# Side-chain requirements of a minibinder against bacterial dihydrofolate reductase

The target was a bacterial dihydrofolate reductase: MKISIIVAMSNNSVIGFKNGLPWYLSEDLKNFKKTTLNHTVIMGRKTFDSIGKPLKDRKNIVITRNTSLRISGVVVVNSLSEAISMVKIPNEIFIIGGEQIYKSALPLATNLYITRVDGDFDGDAFFPHYDQNEWKEVGREDLISEKKIKFSFLKYERK

The starting design was a 91-residue minibinder: MTPEEDRRRYGMTFEEAYDRFTAILEEMGPDGLPEEAVEAYLEEYPGLRERLDLLANRAVNQVERWYLRGELSDEEFEEAASRLYRRFGLR

In silico complex, binder last:
């Protein structure tokens, strides 16, 4: 089974600022949809709340300590290990955030899908430190947005 | 600025303005024009004009939410975001 993290981050590892992103990059949201469509997505409660409704055409799993919570169209669990155990057909699952969920997922992840946004940004949420020597780059696409933001779609596999 | 100062100056707190505007956008739905919702809200509450950037950013975030939820096509998302950016000078 592929356990994949998908994340957009700046050169200084910012993944969030004041419940949003310090950049506008529509190409990233389109890439996110294309990559995760028809797969299981796993997220923390804060990430779900920022979206507000389940992601369409994906199995949505939300991790929260409040497992009495019931949300239409969402599987609620209390841990990442429980979330992973709910996947009955071994394929690719996507961890989509936030910071604490990425931290828990990183030791288990087999693949990283990273949108690297060129530049340093102010932020209040960050992608956790990881040893890049454990990861092999297997894909790279360097791009410039309509608004002249340089960014890359990077794909890594754990060595 | 304190909530009391905001209420005196703008007729409501920033948090109240944000939550109310969020509800308006959610009720309007993805077929609406969020840039017109910003302008209508400012006509109703002109004191919030000093906070135009916050309202416009909230509208962008709503368009992003609709897209993530599958309520906008790729083309609809690009068009809605572009209208907001052009109307309000967003970055």
């Amino acid at each position: 089974m592929k356990i994949s993290i998908i994340v957009a981050m700046s050169n200084n590892s910012v993944i969030g600022f004041k419940n949003g992103l310090p950049w506008y990059l529509s190409e990233d949201l389109k890439n996110f949809k294309k990559t995760t469509l028809n797969h299981t997505v796993i997220m923390g409660r804060k990430t779900f709340d920022s979206i507000g409704k389940p992601l369409k055409d994906r199995k949505n799993i939300v991790i929260t300590r409040n497992t009495s919570l019931r949300i239409s169209g969402v599987v609620v669990v209390n841990s990442l290990s429980e979330a992973i155990s709910m996947v009955k057909i071994p394929n690719e699952i996507f961890i989509i955030g936030g910071e604490q969920i990425y931290k828990s997922a990183l030791p288990l992840a087999t693949n990283l899908y990273i949108t690297r946004v060129d530049g340093d940004f102010d932020g209040d949420a960050f992608f956790p430190h990881y040893d890049q020597n454990e990861w092999k780059e297997v894909g790279r696409e360097d791009l410039i947005s309509e608004k002249k933001i340089k960014f890359s779609f990077l794909k890594y596999e754990r060595k | 600025m304190t909530p009391e100062e905001d209420r005196r100056r703008y007729g409501m707190t920033f948090e109240e303005a944000y939550d109310r505007f969020t509800a308006i956008l959610e009720e309007m739905g993805p077929d609406g024009l969020p840039e017109e919702a910003v302008e209508a809200y400012l006509e109703e509450y002109p004191g919030l004009r000093e906070r135009l950037d916050l309202l416009a950013n909230r509208a962008v975030n709503q368009v992003e939410r609709w897209y993530l939820r599958g309520e906008l096509s790729d083309e609809e998302f690009e068009e809605a975001a572009s209208r907001l950016y052009r109307r309000f000078g967003l970055r």

The site combined hydrophobic target residues (Leu29, Phe32 and Ile51) with several lysines (Lys30, Lys33 and Lys53) and adjoined the loop running from Lys18 to Leu25. The binder engaged it mainly through helices 4 and 5. All structures and effects on binding were computed from models, and none was measured. Each design was made from, and compared with, the best design so far.

## Helices 4 and 5 across the site

The first design carried Ala81Tyr in helix 5, where alanine only grazed target Tyr24. The modelled interface improved, and the substitution was kept. Tyr81 lay against target Tyr24 and Ser26 and hydrogen-bonded to the Leu25 backbone, while binder Tyr85 gained a bond to the Tyr24 backbone. The larger side chain probably filled space that alanine had left empty.

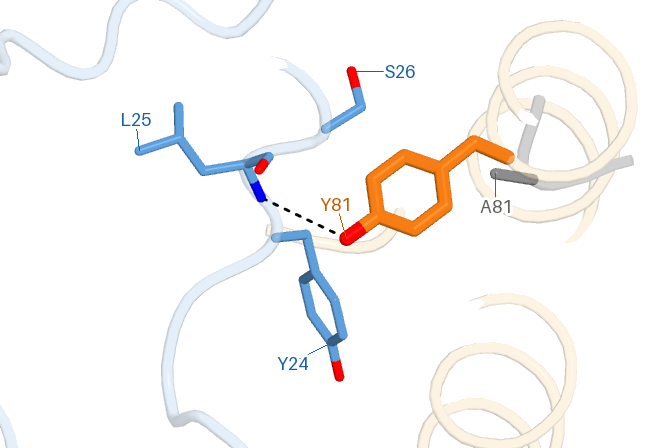
Ala81Tyr, with the old side chain in gray, the new one in orange, and target Tyr24, Leu25 and Ser26 in blue. These views use one predicted model apiece and draw its polar contacts as dashes; the text counts only contacts that most of the models share.

Val63Ile/Tyr85Phe changed a valine with no lasting target contact and a tyrosine touching target Tyr24 and Lys147. Predicted binding was essentially unchanged, and the pair was set aside. Ile63 made no stable contact either, and Phe85 retained only Lys147, suggesting that the tyrosine's hydrogen bond was dispensable.

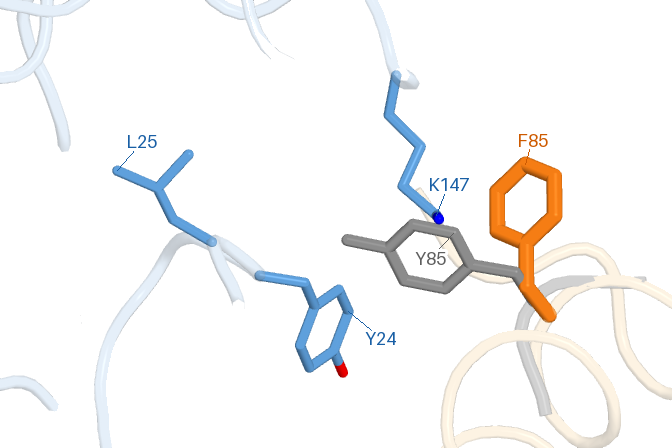
Tyr85Phe beside target Tyr24, Leu25 and Lys147.

Leu68Glu replaced a helix 4 leucine nestled among target Leu29, Phe32 and Ile51. This design was predicted to bind far more weakly and could not be placed reliably on the target. The likely cause was the cost of burying a charge among hydrophobic side chains.

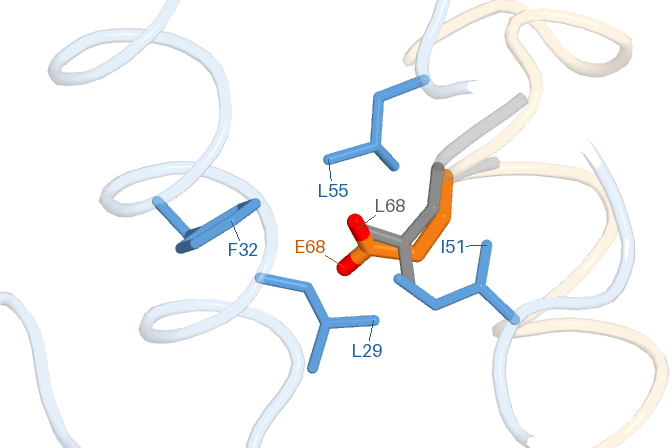
Leu68Glu with target Leu29, Phe32, Ile51 and Leu55.

In Tyr67Phe/Glu78Leu, the original tyrosine rested on target Leu29, Lys30 and Lys33, and the glutamate formed a hydrogen bond with Ser26 and a salt bridge with Lys30. The modelled interface deteriorated. Phe67 preserved the ring's contacts, but Leu78 lost both polar interactions, and binder Tyr85 left target Tyr24. Loss of the salt bridge was a plausible cause, although neither substitution was tried alone.

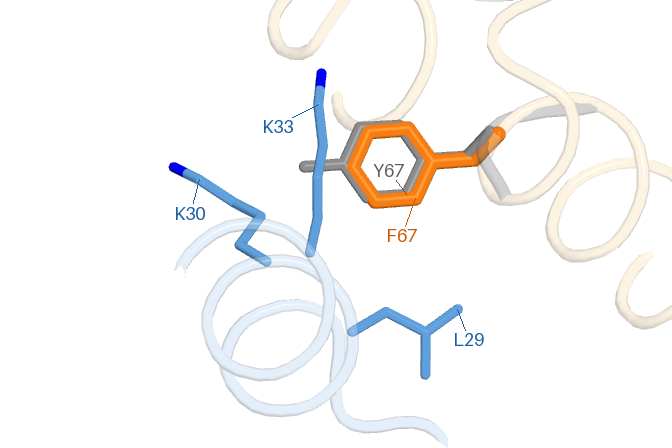
Tyr67Phe against target Leu29, Lys30 and Lys33.

Arg69Asn/Leu90Ile altered an arginine that touched target Ile51 and Lys53 and bonded to the Ile51 backbone, along with a leucine lying on target Tyr24. The pair was expected to reduce affinity. Ile90 still met Tyr24, but Asn69 kept only Lys53; binder Leu68 also lost target Ile51, and binder Asp74 its salt bridge to Lys33. Arginine's reach may have outweighed any repulsion from Lys53.

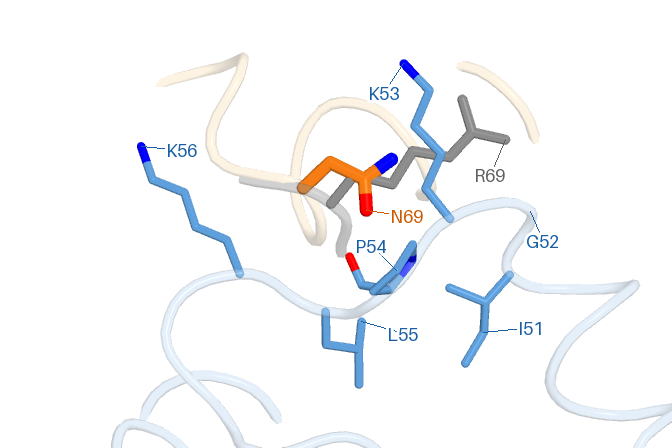
Arg69Asn along the target segment from Ile51 to Lys56.

Asn57Phe/Leu68Thr exchanged an asparagine hydrogen-bonded to target Tyr24 and the leucine in the hydrophobic patch. The modelled interface was about as good as before, and neither substitution was retained. Phe57 merely brushed the target between Phe17 and Tyr24, while Thr68 contacted target Ile51 and Leu55. Position 68 apparently tolerated a small neutral residue better than a charge, unless Phe57 compensated.

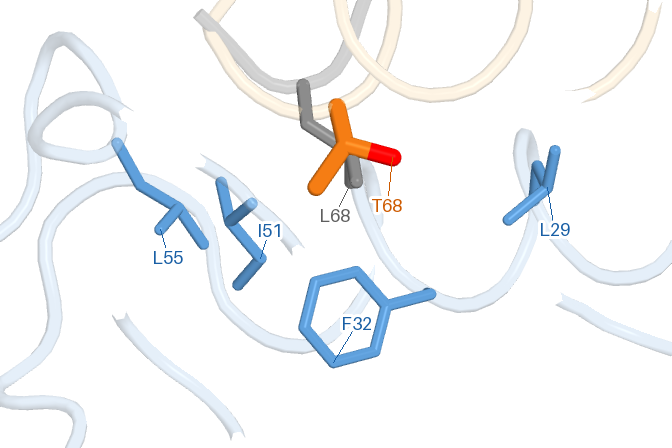
Leu68Thr with target Leu29, Phe32, Ile51 and Leu55.

Glu78Ala/Tyr81Ser shortened the residues that engaged target Ser26 and Lys30, and Tyr24 through Ser26, respectively. Weaker binding was predicted. Ala78 scarcely reached Lys30 and Ser81 scarcely reached Ser26, so the loss of both charge pairing and aromatic packing may have contributed.

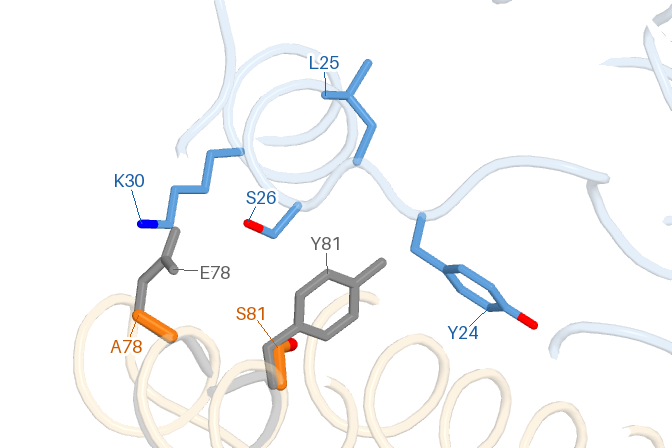
Glu78Ala/Tyr81Ser opposite target Tyr24, Leu25, Ser26 and Lys30.

## Charged and aromatic positions around the hydrophobic patch

Arg65Glu/Glu71Ala replaced an arginine bonded to the backbone of target Ser50 and Ile51 and a loop glutamate paired with target Lys53. The modelled interface deteriorated sharply, leaving no dependable bound arrangement. Glutamate cannot donate arginine's hydrogen bonds, and alanine cannot form a salt bridge, but the two effects could not be separated.

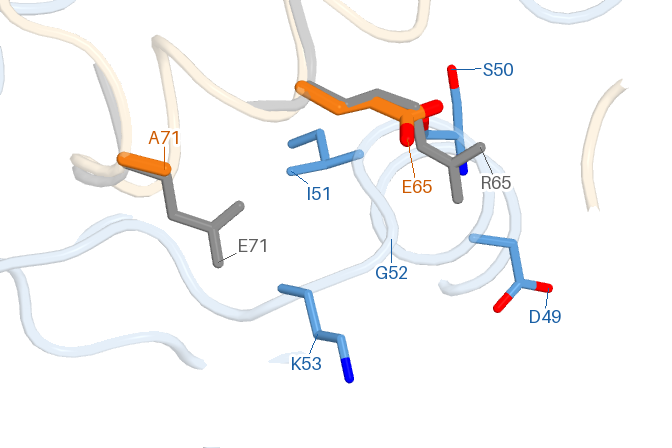
Arg65Glu/Glu71Ala near target residues Asp49 to Lys53.

Glu64Arg reversed the charge of a residue lying against target Leu29. Expected affinity stayed about level, so the best design so far stood. Arg64 additionally reached target Leu21 and the Trp23 backbone, but binder Arg65 and Tyr85 lost bonds to target Ile51 and Tyr24, perhaps cancelling the gain.

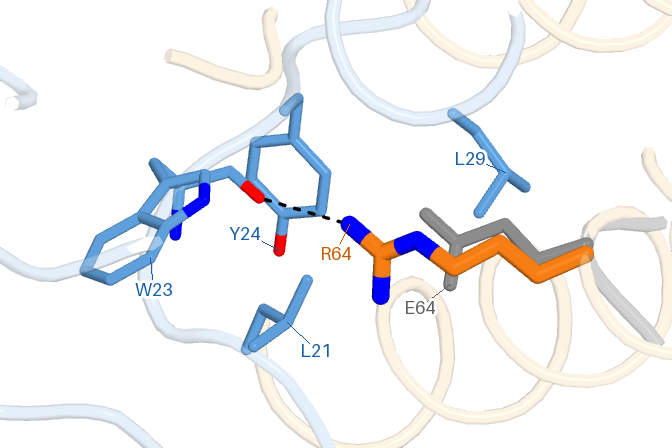
Glu64Arg with target Leu21, Trp23, Tyr24 and Leu29.

Phe77Thr removed a helix 5 ring that covered target Ser26, Leu29 and Lys30. A large reduction in affinity was predicted. Thr77 held no persistent contact, binder Asp74 lost its salt bridge, and binder Tyr81 and Tyr85 lost interactions with target Tyr24. A sizeable hydrophobic residue here seemed necessary to seat the helix.

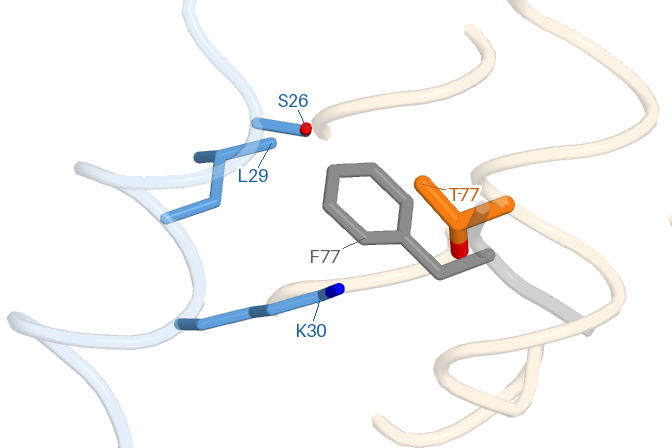
Phe77Thr facing target Ser26, Leu29 and Lys30.

Val60Phe/Glu64Arg combined substitutions at residues touching target Tyr24 and Leu29, respectively. The design was predicted to bind more tightly and became the best design so far. Phe60 stayed on Tyr24 and Arg64 spanned Leu21 and Leu29. Binder Asn57 gained a bond to the target Leu21 backbone and binder Tyr18 and Arg58 engaged target Lys18, although binder Arg65 lost its backbone bonds. Since Glu64Arg alone had been neutral, the benefit probably required Phe60, by itself or with Arg64.

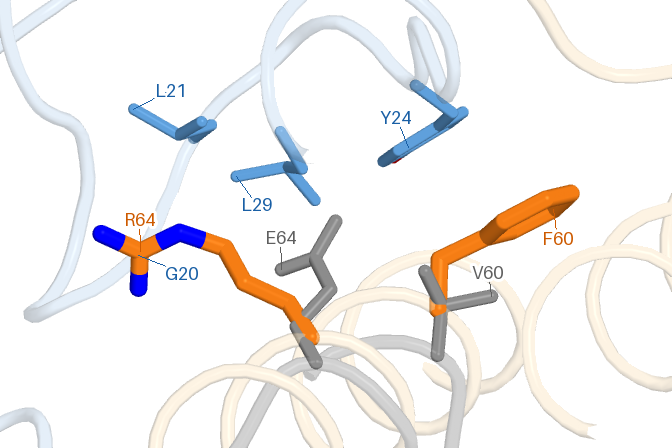
Val60Phe/Glu64Arg beside target Gly20, Leu21, Tyr24 and Leu29.

## The target surface from Phe17 to Lys30

Glu78Asp shortened the acidic residue that linked target Ser26 and Lys30. It made little difference to predicted binding and was not adopted. Asp78 gave up the Ser26 hydrogen bond but kept the salt bridge. Together with the leucine and alanine designs, this suggested that charge mattered more than length.

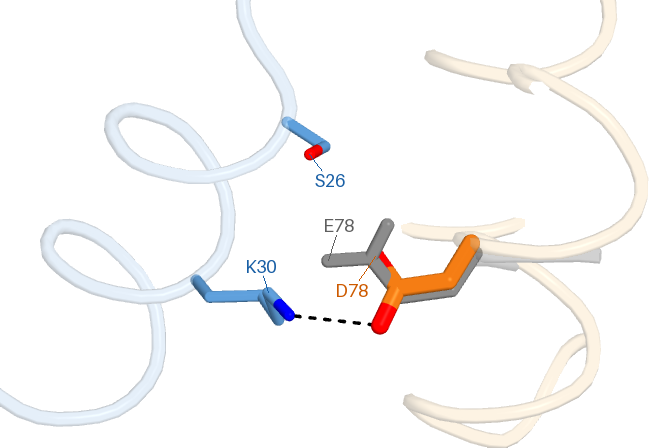
Glu78Asp with target Ser26 and Lys30.

Tyr18Met/Glu78Asp repeated that substitution and also replaced the helix 2 tyrosine resting on target Lys18. The modelled interface again held roughly steady, and the pair was dropped. Asp78 behaved as before, Met18 made no lasting contact, and binder Arg58 lost its bond to Lys18. These peripheral contacts apparently contributed little.

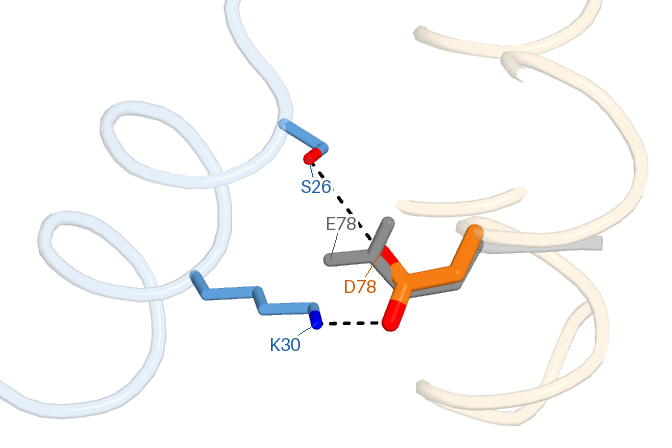
Glu78Asp in the paired design, near target Ser26 and Lys30.

Asn61Gln/Phe77Leu changed an asparagine that touched target Gly20 and bonded to the Leu21 backbone, plus the ring over Ser26, Leu29 and Lys30. Predicted affinity was similar, and the design was not taken forward. Gln61 kept its contacts and added packing against Leu21, while Leu77 retained Ser26 and Leu29. Leucine, unlike threonine, appeared to supply enough hydrophobic bulk.

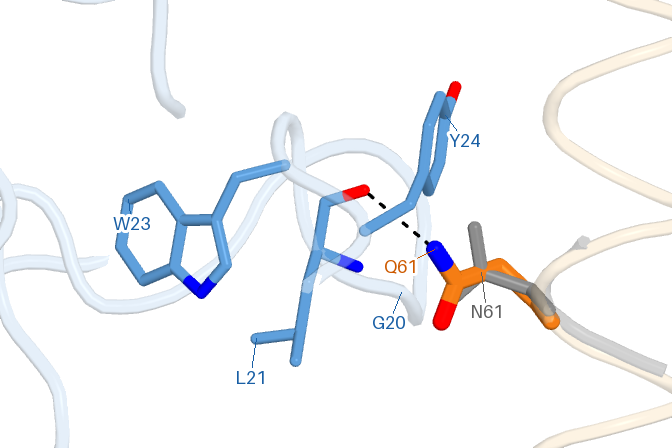
Asn61Gln beside target Gly20, Leu21, Trp23 and Tyr24.

Asp6Phe/Phe77Leu joined the same ring replacement to a substitution in helix 1, where aspartate had no stable target contact. The pair was expected to enhance affinity and was kept. Leu77 again met target Ser26 and Leu29, and binder Leu54, Asp74 and Tyr81 gained contacts with target Phe17, Lys30 and Leu29, respectively, while binder Tyr18 and Arg58 released target Lys18. Phe6 formed no lasting contact, and Leu77 had already appeared in a neutral design, so the contacts did not explain the gain.

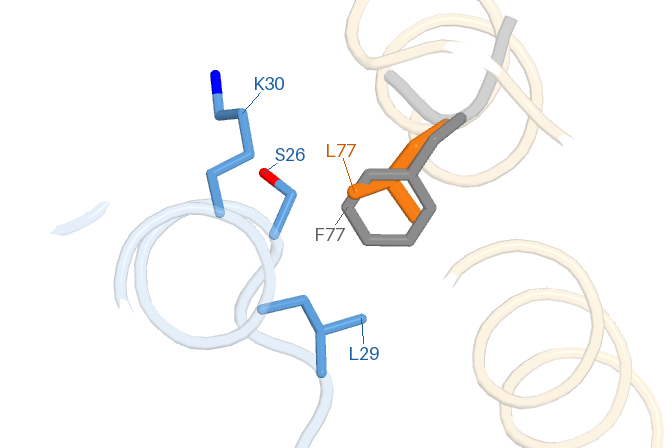
Phe77Leu facing target Ser26, Leu29 and Lys30.

Asn57Asp/Arg64Ile replaced an asparagine bonded to target Tyr24 and the Leu21 backbone and the arginine lying across Leu21 and Leu29. The design was predicted to bind more weakly and was discarded. Ile64 kept those contacts and added Tyr24, but Asp57 lost the backbone bond, and the newly gained contacts of binder Leu54 and Tyr81 disappeared. Aspartate's lack of a side-chain hydrogen-bond donor may have contributed, though neither substitution was isolated.

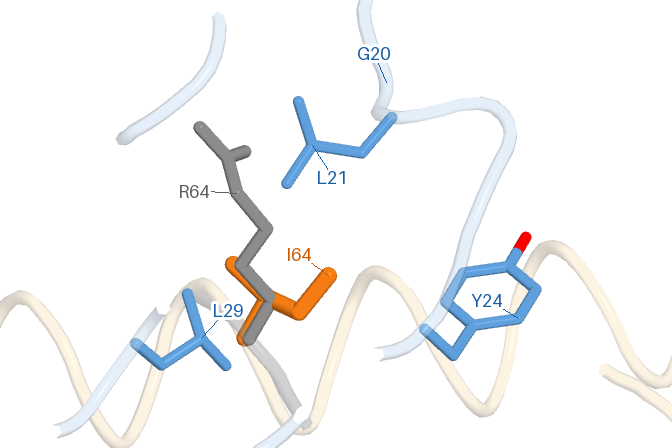
Arg64Ile with target Gly20, Leu21, Tyr24 and Leu29.

## The interface as a whole

The best design overall carried Asp6Phe/Val60Phe/Glu64Arg/Phe77Leu/Ala81Tyr and was predicted to bind far more tightly than the start: MTPEEFRRRYGMTFEEAYDRFTAILEEMGPDGLPEEAVEAYLEEYPGLRERLDLLANRAFNQVRRWYLRGELSDEELEEAYSRLYRRFGLR

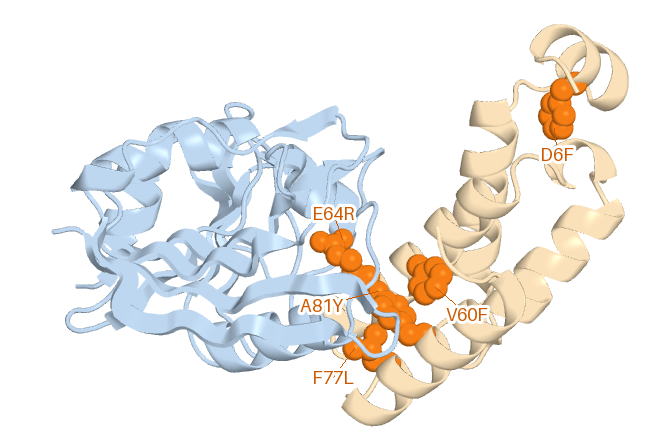
The final complex, with the target in pale blue, the binder in pale orange and side chains differing from the start as orange spheres.

The predictions favored a binder whose helices 4 and 5 covered the hydrophobic patch with Tyr67, Leu68 and either leucine or phenylalanine at 77, and set aromatic side chains at 60 and 81 against target Tyr24. Around this core, they favored an acidic residue at 78 for target Lys30 and, on the evidence of paired substitutions, retaining binder Asn57, Arg64, Arg65, Arg69 and Glu71. Binder Tyr18 and the hydroxyl of Tyr85 appeared optional. The changes most clearly to avoid were a negative charge at 68, a small polar residue at 77, and charge reversal at 65 combined with loss of the acid at 71.